Researcher: The target is the HNHc domain containing protein from an uncultured Caudovirales phage, and the binder is a nanobody; residues are numbered sequentially along each chain.
Target sequence: MKRSTIRRTIKHKDPVTPGVRELVLKRDRGCIASRIGMPGLCGSQFGPSPYPTLEIDHVNNAGLGKRGPSTQENLVTLCGLHHRMKTEQGRIWRPKINDYLSELYSES
Starting nanobody, the first baseline: QVQLQESGGGLVQAGGSLRLSCAVSGISSLPKIMYWYRQAPGKQRELVAIILKKFNPSYADSAKGRFTISRDNTKNTVYLQMDNLKPEDTAVYYCNALYEDTEYWGQGTQVTVSS

Modelled complex:
Amino acid sequence: MKRSTIRRTIKHKDPVTPGVRELVLKRDRGCIASRIGMPGLCGSQFGPSPYPTLEIDHVNNAGLGKRGPSTQENLVTLCGLHHRMKTEQGRIWRPKINDYLSELYSES
Amino acid sequence: QVQLQESGGGLVQAGGSLRLSCAVSGISSLPKIMYWYRQAPGKQRELVAIILKKFNPSYADSAKGRFTISRDNTKNTVYLQMDNLKPEDTAVYYCNALYEDTEYWGQGTQVTVSS
Repeated sequence: MKRSTIRRTIKHKDPVTPGVRELVLKRDRGCIASRIGMPGLCGSQFGPSPYPTLEIDHVNNAGLGKRGPSTQENLVTLCGLHHRMKTEQGRIWRPKINDYLSELYSES
Repeated sequence: QVQLQESGGGLVQAGGSLRLSCAVSGISSLPKIMYWYRQAPGKQRELVAIILKKFNPSYADSAKGRFTISRDNTKNTVYLQMDNLKPEDTAVYYCNALYEDTEYWGQGTQVTVSS
């Protein structure tokens, strides 16, 4: 699909749609790190900042290095600094993030 | 249907305290996440605090150490305890919730802190 005449569709492996992204950002109202006890100030991949970058994290993987589903039940908002921390220390933080999501979506 | 109703605002001297309440009706239990916002004259509405059931609350920097959000699930009510109030805390305070992907707002309660 050409950009000038025909919209080119870029296929992604289950991308986060704008609608789902908006829901997750609105639900979380910022980085959720402090709610689950992640240490440190919010920031970016470059360190703490009063103006943290916000990123959408896929909490659970689908196995074999694949990301889990791009639905609000598997997504959270983390700043760049805490997103890196979750990636580096996933065995510590993934269970706590899953508990957070379970609270939000269980028995609704 | 879902309705949020704030109360507890008023006039208070600097250094004083107020406890705001947000009663939620039209549903059998409080939404999983509840929020407090405020809007000062001539300023944009800003987030003050967030509360969940089992997780730590979140606070804006301006509120940390002075404000405490809490919930009472048996009364379907959320509270904002505001201590050591400053004139800069003067604003209309709003209770806010997401329920079934719809955002609900209360009508607000005025807090005025005199010097």

Modeller: A model generates each interface and a score predicts its effect on binding, so structures and outcomes alike are computed, not measured.

Researcher: The first step is I to V at position 33, in CDR1, the first of the nanobody's three binding loops. I33 packs against the target's L104. What does the mutation do?

Modeller: It is inferior by the score, so the baseline stays. V33 only grazes the target's L104. Valine is one carbon shorter than isoleucine, and probably fills the greasy contact less well.

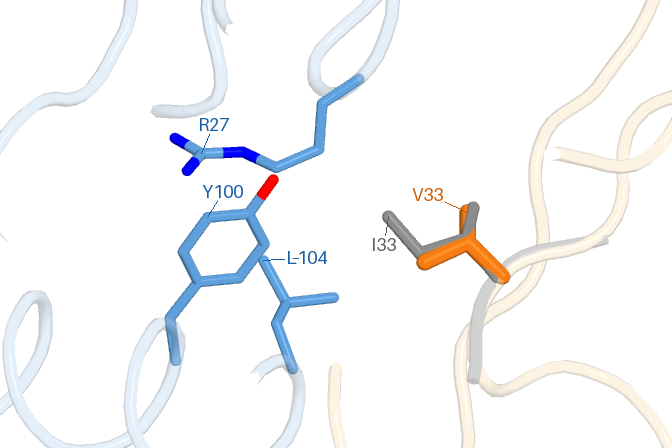
I to V at position 33, with the old side chain in gray, the new one in orange and the target's R27, Y100 and L104 in blue. In every panel, a dashed line is a polar contact in that particular model; the description keeps to bonds found in a majority of the models.

Researcher: Next is D to N at position 101, in CDR3. D101 packs on the target's L23. How does N fare?

Modeller: The predicted effect is positive, and D101N joins the baseline. N101 still packs on the target's L23, so the contacts alone don't explain the gain. One plausible reason is that the mutation removes a charge that sat beside a greasy leucine.

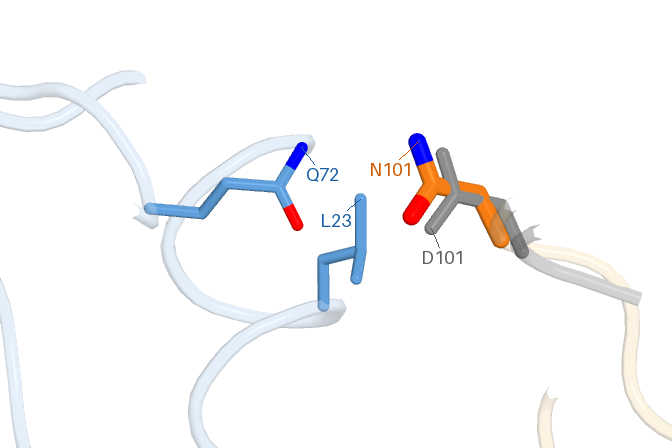
D to N at position 101, drawn with the target's L23 and Q72.

Researcher: Now three mutations together: I to L at 33, S to W at 58 and N to L at 101. I33 packs on the target's L104, S58 in CDR2 hydrogen-bonds to its R35, and N101 lies on its L23.

Modeller: The set is far inferior by the score, and the baseline holds. Yet the new side chains all find partners: L33 packs on the target's R27 and L104, W58 on its R35, L101 on its L23. Elsewhere, the binder's I50 and F55 lose their packing on R35. Perhaps the bulky tryptophan crowds them off that arginine, but the set can't show which mutation is to blame.

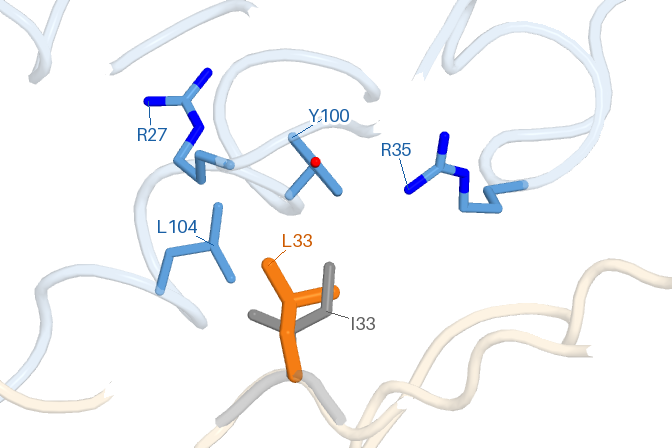
I to L at position 33, drawn with the target's R27, R35, Y100 and L104.

Researcher: The next step combines I to L at 33, Y to S at 35 and N to L at 96. I33 keeps its contact with the target's L104. Y35, also in CDR1, packs on R29 and uses its side chain to hydrogen-bond to the backbone of R27. N96 in CDR3 hydrogen-bonds to R29.

Modeller: Binding is predicted to be strongly impaired, and the baseline is unchanged. The model can't settle on a binding arrangement, so there are no new contacts to read. Serine lacks tyrosine's ring and leucine can't replace asparagine's hydrogen bond, so the hold on the target's R29 probably weakens. The shares of blame stay unknown.

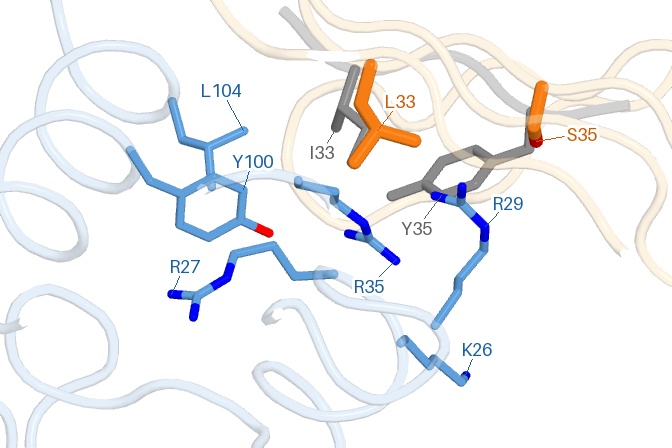
I to L at position 33 and Y to S at position 35, drawn with the target's K26, R27, R29, R35, Y100 and L104.

Researcher: What about Y to F at 35, K to L at 53 and N to S at 101? Y35 holds the target's R27 and R29 as before. K53 in CDR2 packs on the target's E103 and hydrogen-bonds to it through its own backbone. N101 packs on L23.

Modeller: The predicted effect is strongly negative, so the baseline stands. F35 keeps the packing on the target's R29 but loses the hydrogen bond to R27. L53 keeps both of its contacts with E103, though leucine gives up a positive charge beside that acid. S101, a smaller residue, just brushes L23, and the binder's I50 lets go of R35. Any of these could matter.

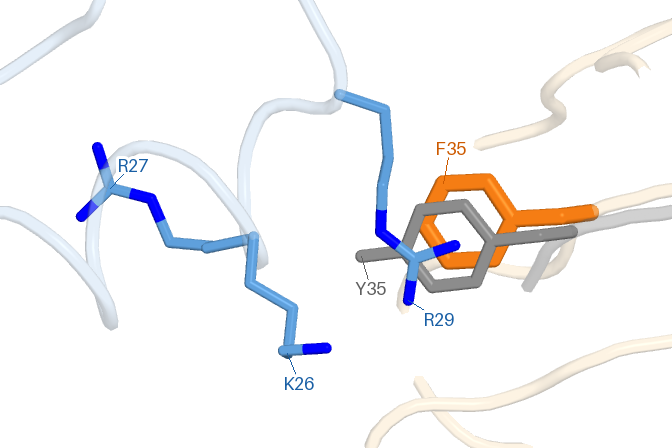
Y to F at position 35, drawn with the target's K26, R27 and R29.

Researcher: Next come I to V at 33, K to N at 54 and F to L at 55. I33 packs on the target's L104. K54 packs on the target's E103 and hydrogen-bonds to it through its backbone. F55, beside it in CDR2, packs on R35, I36, D99, Y100 and E103.

Modeller: This one is far inferior by the score, and nothing carries forward. V33 still packs on the target's L104, and N54 even adds a side-chain hydrogen bond to E103. L55, however, reaches only Y100 and E103. Losing the broad aromatic ring is a likely contributor, though V33 was unfavorable by itself in the first step.

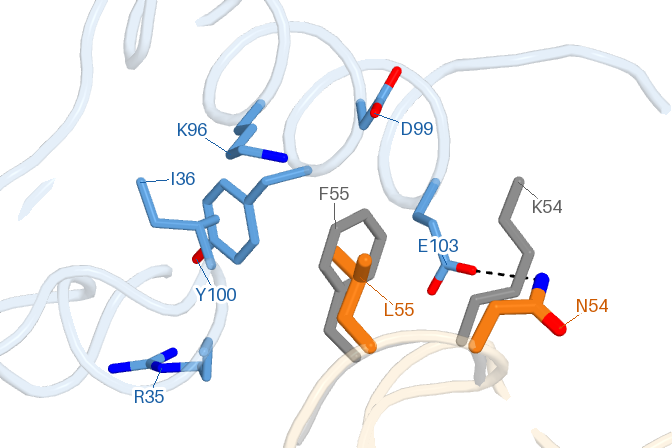
K to N at position 54 and F to L at position 55, drawn with the target's R35, I36, K96, D99, Y100 and E103.

Researcher: A single mutation now: K to L at position 32, in CDR1. K32's side chain hydrogen-bonds to the backbone of the target's E103, S106 and S108 and to the side chain of S106, and it also packs on L104.

Modeller: It is predicted to impair binding severely, so K32 stays in the baseline. No reliable arrangement comes out of the model. Leucine could still offer grease to the target's L104, but it can't make any of lysine's hydrogen bonds, which is the likely problem.

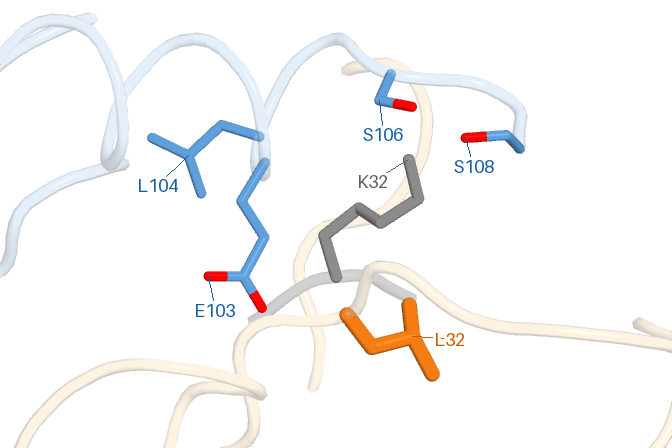
K to L at position 32, drawn with the target's E103, L104, S106 and S108.

Researcher: Then K to S at 32, F to V at 55 and N to R at 96. K32 has the hydrogen bonds just described, F55 its wide patch from the target's R35 to E103, and N96 its hydrogen bond to R29.

Modeller: By the score, the trio is far inferior, and the baseline remains. Again the model finds no dependable pose. Serine is much shorter than lysine, valine is much smaller than phenylalanine, and R96 would bring a positive charge toward the target's R29. Each is a plausible fault, and none is isolated.

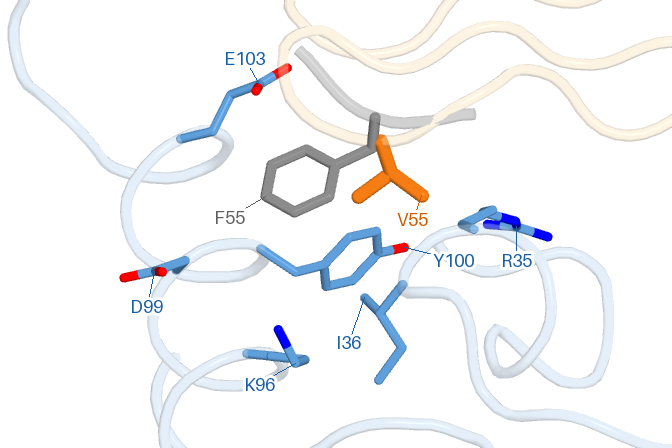
F to V at position 55, laid onto the earlier design's pose with the target's R35, I36, K96, D99, Y100 and E103.

Researcher: How about K to R at 53, N to P at 56 and E to D at 103? K53 sits on the target's E103. N56 in CDR2 bonds to the backbone of S34 through its side chain, pairs backbone to backbone with R35 and packs on it. The binder's E103, in CDR3, forms a salt bridge with the target's K26 and R29.

Modeller: The predicted effect is strongly negative, and the baseline is kept. R53 holds its contacts with the target's E103 and adds a side-chain bond to its backbone. D103 keeps the salt bridge. P56 loses both hydrogen bonds and barely meets R35. Proline has no backbone N–H to offer and no polar side chain, so it is the natural suspect, but not a proven one.

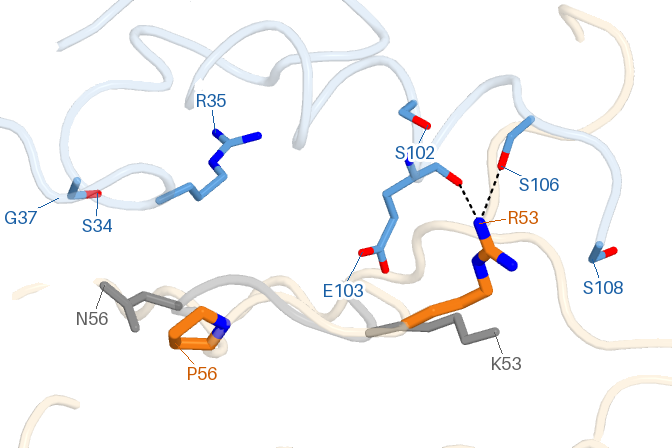
K to R at position 53 and N to P at position 56, drawn with the target's S34, R35, G37, S102, E103, S106 and S108.

Researcher: The next set is K to G at 54, S to W at 58 and N to L at 101. K54 touches the target's E103, S58 bonds to R35 and N101 packs on L23.

Modeller: Binding is predicted to improve, and all three mutations enter the baseline. G54 has no lasting contact, W58 packs on the target's R35 and L101 on its L23. K32 now forms a salt bridge with the target's E103, and L52 shifts from R35 to E103 and L104. Removing lysine 54 may free that acid for K32. W58 and L101 also appeared in the failed third step, there with L33 and K54, so their effect seems to depend on their surroundings.

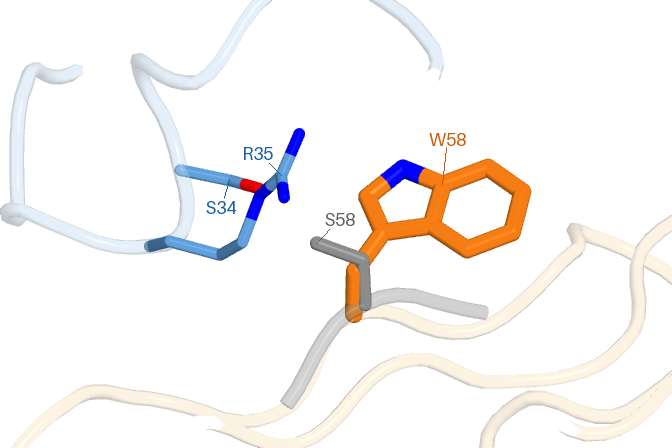
S to W at position 58, drawn with the target's S34 and R35.

Researcher: From this new baseline, the step is F to L at 55, W to S at 58 and L to I at 98. F55 now packs on the target's I36, D99, Y100 and E103, W58 on R35, and L98 in CDR3 on K26 and R27.

Modeller: Far inferior by the score; the baseline stays put. The model gives no trustworthy pose. Two large aromatic side chains disappear at once, which probably costs a good deal of contact, but L98I can't be cleared either.

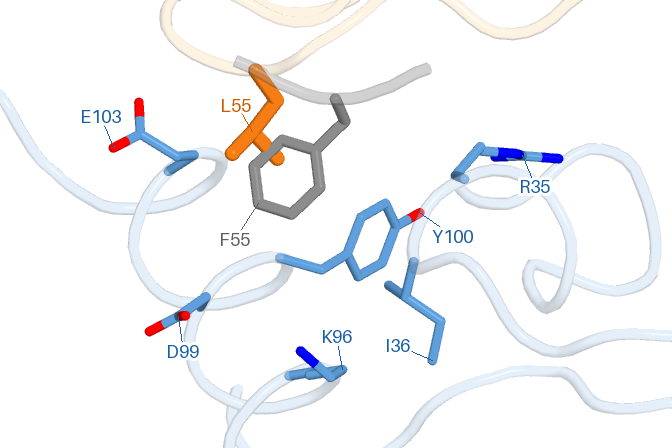
F to L at position 55, drawn with the target's R35, I36, K96, D99, Y100 and E103.

Researcher: Now Y to E at 35, F to L at 55 and E to Q at 103. Y35 holds the target's R27 and R29, F55 covers the I36 to E103 patch, and the binder's E103 bridges K26 and R29.

Modeller: A severe loss of binding is predicted, and nothing is carried forward. Once more no clear interface emerges. Glutamine is uncharged, so the salt bridge to the target's K26 and R29 can't form, while L55 gives up the ring. The set doesn't separate these effects.

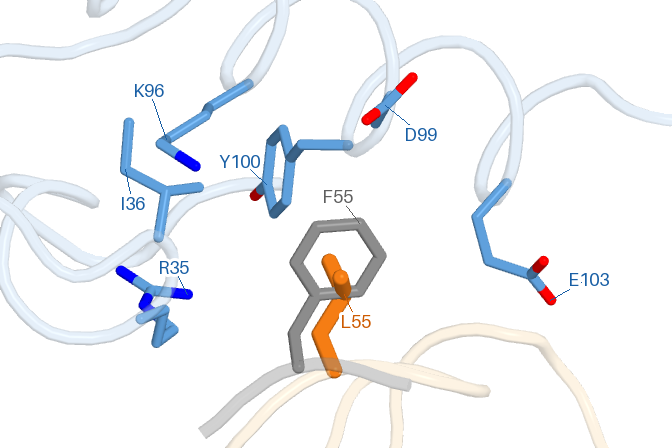
F to L at position 55, laid onto the earlier design's pose with the target's R35, I36, K96, D99, Y100 and E103.

Researcher: I to L at position 33 comes up alone this time. I33 packs on the target's L104.

Modeller: The score barely moves, so the baseline is left as it is. L33 packs on the target's L104 and also on R27. Leucine and isoleucine are equally large and greasy, which fits the near-tie.

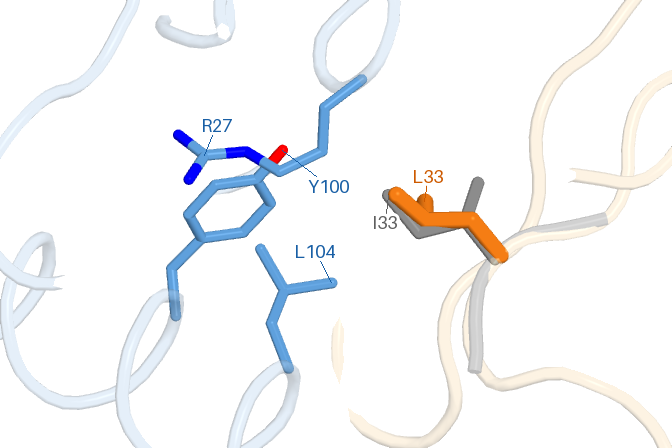
I to L at position 33, drawn with the target's R27, Y100 and L104.

Researcher: And K to I at 32, also alone? K32 now has a salt bridge with the target's E103, a hydrogen bond to S106 and packing on L104.

Modeller: The predicted effect is strongly negative, and K32 remains. The model can't place the binder with confidence. As with leucine here, isoleucine has neither charge nor hydrogen-bonding group to offer the target's E103 and S106.

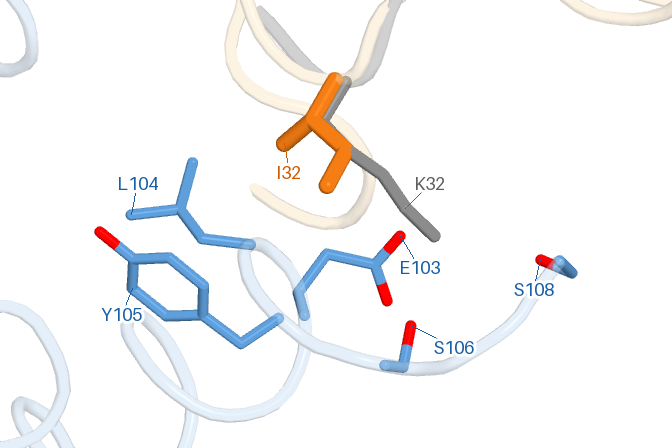
K to I at position 32, laid onto the earlier design's pose with the target's E103, L104, Y105, S106 and S108.

Researcher: Next, S to L at 29, I to L at 33 and L to N at 101. S29 in CDR1 only skims the target's S108, I33 packs on L104 and L101 on L23.

Modeller: The trio is superior by the score and becomes the baseline. L29 still only skims the target's S108, L33 packs on R27 and L104, and N101 stays on L23. K32 gains a hydrogen bond to the backbone of S108. L33 made little difference alone, so the gain may come from the other two mutations or from the combination; the contacts don't settle it.

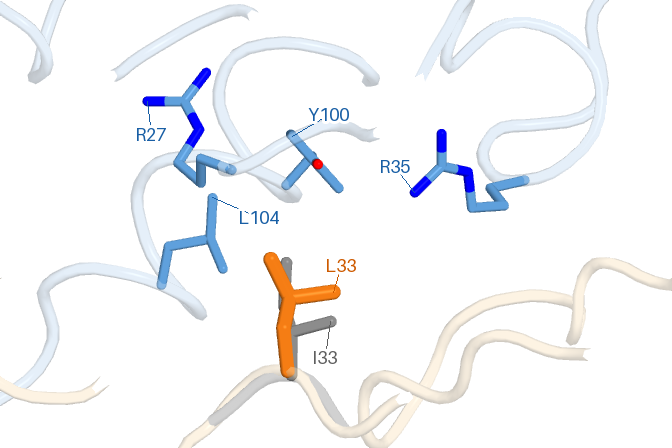
I to L at position 33, drawn with the target's R27, R35, Y100 and L104.

Researcher: Y to F at 35 now stands by itself. Y35 packs on the target's R29 and bonds to the backbone of R27.

Modeller: It is roughly level with the baseline, which keeps Y35. F35 still packs on the target's R29 without the hydrogen bond to R27. The ring therefore seems to matter more than the hydroxyl.

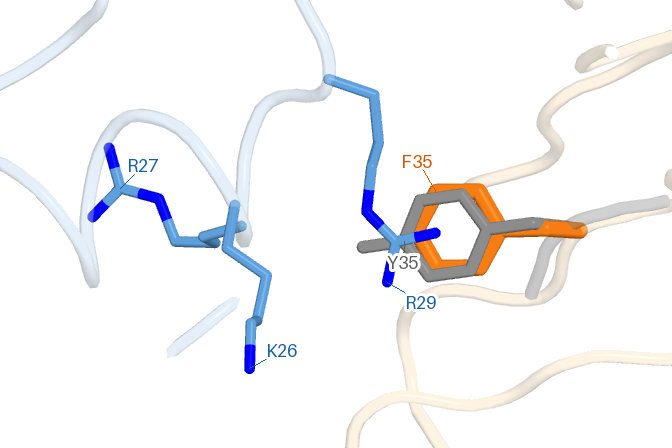
Y to F at position 35, drawn with the target's K26, R27 and R29.

Researcher: What of Y to W at 35, I to T at 50 and N to P at 101? Y35 has the contacts just given, I50 in CDR2 packs on the target's R29, and N101 on L23.

Modeller: This set is predicted to impair binding badly, and the baseline holds. W35 packs on the target's R29, T50 hardly meets R35 and P101 has no lasting contact. The binder's E100 picks up new contacts with L23, Q72 and Y105, but they don't rescue the score. Threonine is smaller and more polar than isoleucine, a possible weakness among several.

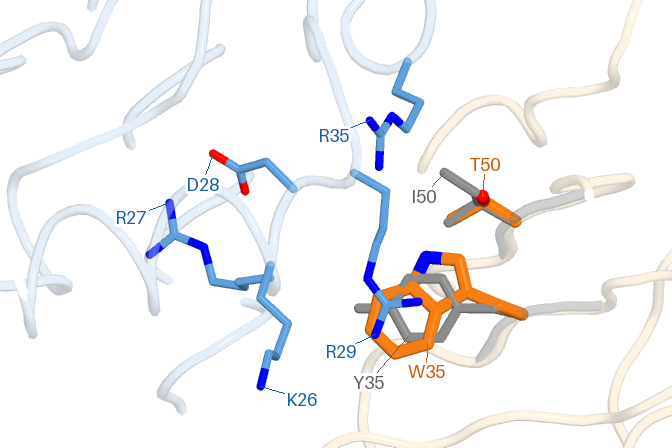
Y to W at position 35 and I to T at position 50, drawn with the target's K26, R27, D28, R29 and R35.

Researcher: Then I to N at position 50, with nothing else changed. I50 packs on the target's R29.

Modeller: Far inferior by the score, so I50 stays. N50 gains a hydrogen bond to the target's R35, and the binder's L47 moves onto R29. Even so, a polar side chain appears to be a poor substitute for a greasy one here.

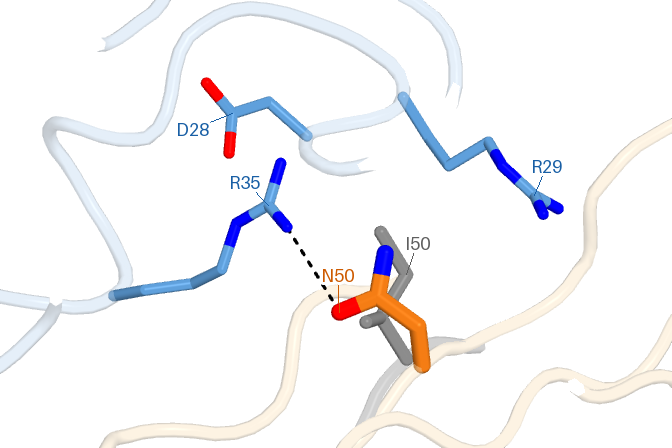
I to N at position 50, drawn with the target's D28, R29 and R35.

Researcher: Another set: K to R at 32, F to L at 55 and E to L at 103. K32 bonds with the target's E103, S106 and S108, F55 packs on the I36 to E103 patch, and the binder's E103 bridges K26 and R29.

Modeller: The predicted effect is strongly negative, and the baseline is unchanged. No convincing pose appears. R32 keeps the positive charge, but L103 can't form a salt bridge and L55 has no ring. Those two losses are the likelier causes, though R32 isn't cleared.

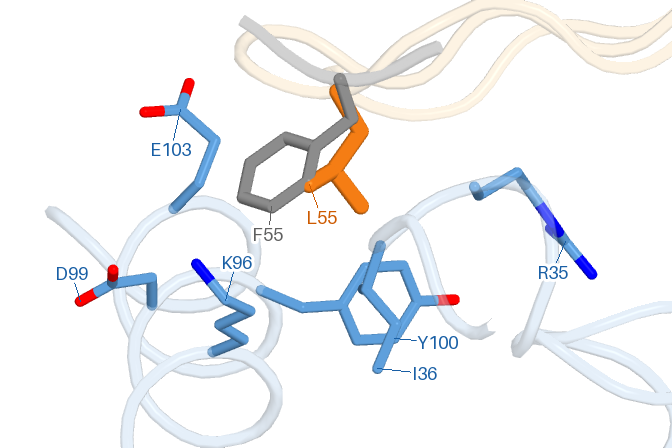
F to L at position 55, laid onto the earlier design's pose with the target's R35, I36, K96, D99, Y100 and E103.

Researcher: Which design comes out best overall?

Modeller: The baseline set by S29L, I33L and L101N. Against the starting nanobody it carries S29L, I33L, K54G, S58W and D101N, and it is far superior by the score.
Best design: QVQLQESGGGLVQAGGSLRLSCAVSGISLLPKLMYWYRQAPGKQRELVAIILKGFNPWYADSAKGRFTISRDNTKNTVYLQMDNLKPEDTAVYYCNALYENTEYWGQGTQVTVSS

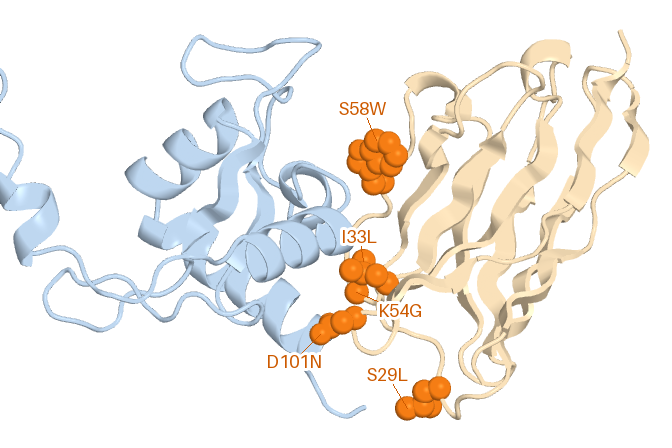
The whole complex, with the target in pale blue, the binder in pale orange and the side chains that differ from the start as orange spheres.

Researcher: So what does this target want from a binder?

Modeller: The predictions favor a lysine at 32 most clearly: leucine and isoleucine each fail there alone, and the target's E103 and S106 offer it polar partners. Position 33 favors a full-sized greasy side chain, isoleucine or leucine rather than valine. Position 50 also favors grease, since asparagine alone does badly. At 35 an aromatic ring appears to be enough, as phenylalanine matches tyrosine.

Other lessons are less certain, because the mutations came in sets. Every set that replaces F55 scores far worse, which favors keeping its ring against the target's I36, D99, Y100 and E103. The same caution applies to the binder's E103, facing the target's K26 and R29, and to N56 and N96, which bond near S34 and R35 and to R29. At 101, N beats D in a direct comparison, and both N and L occur in improved designs. Glycine at 54 with tryptophan at 58 is favored as part of a set, not as two proven gains.

What the predictions advise against is trading K32 for grease, putting a polar residue at 50, or shrinking the side chain at 33. They also show that a new contact is no guarantee: N50 gains a hydrogen bond and still scores far worse.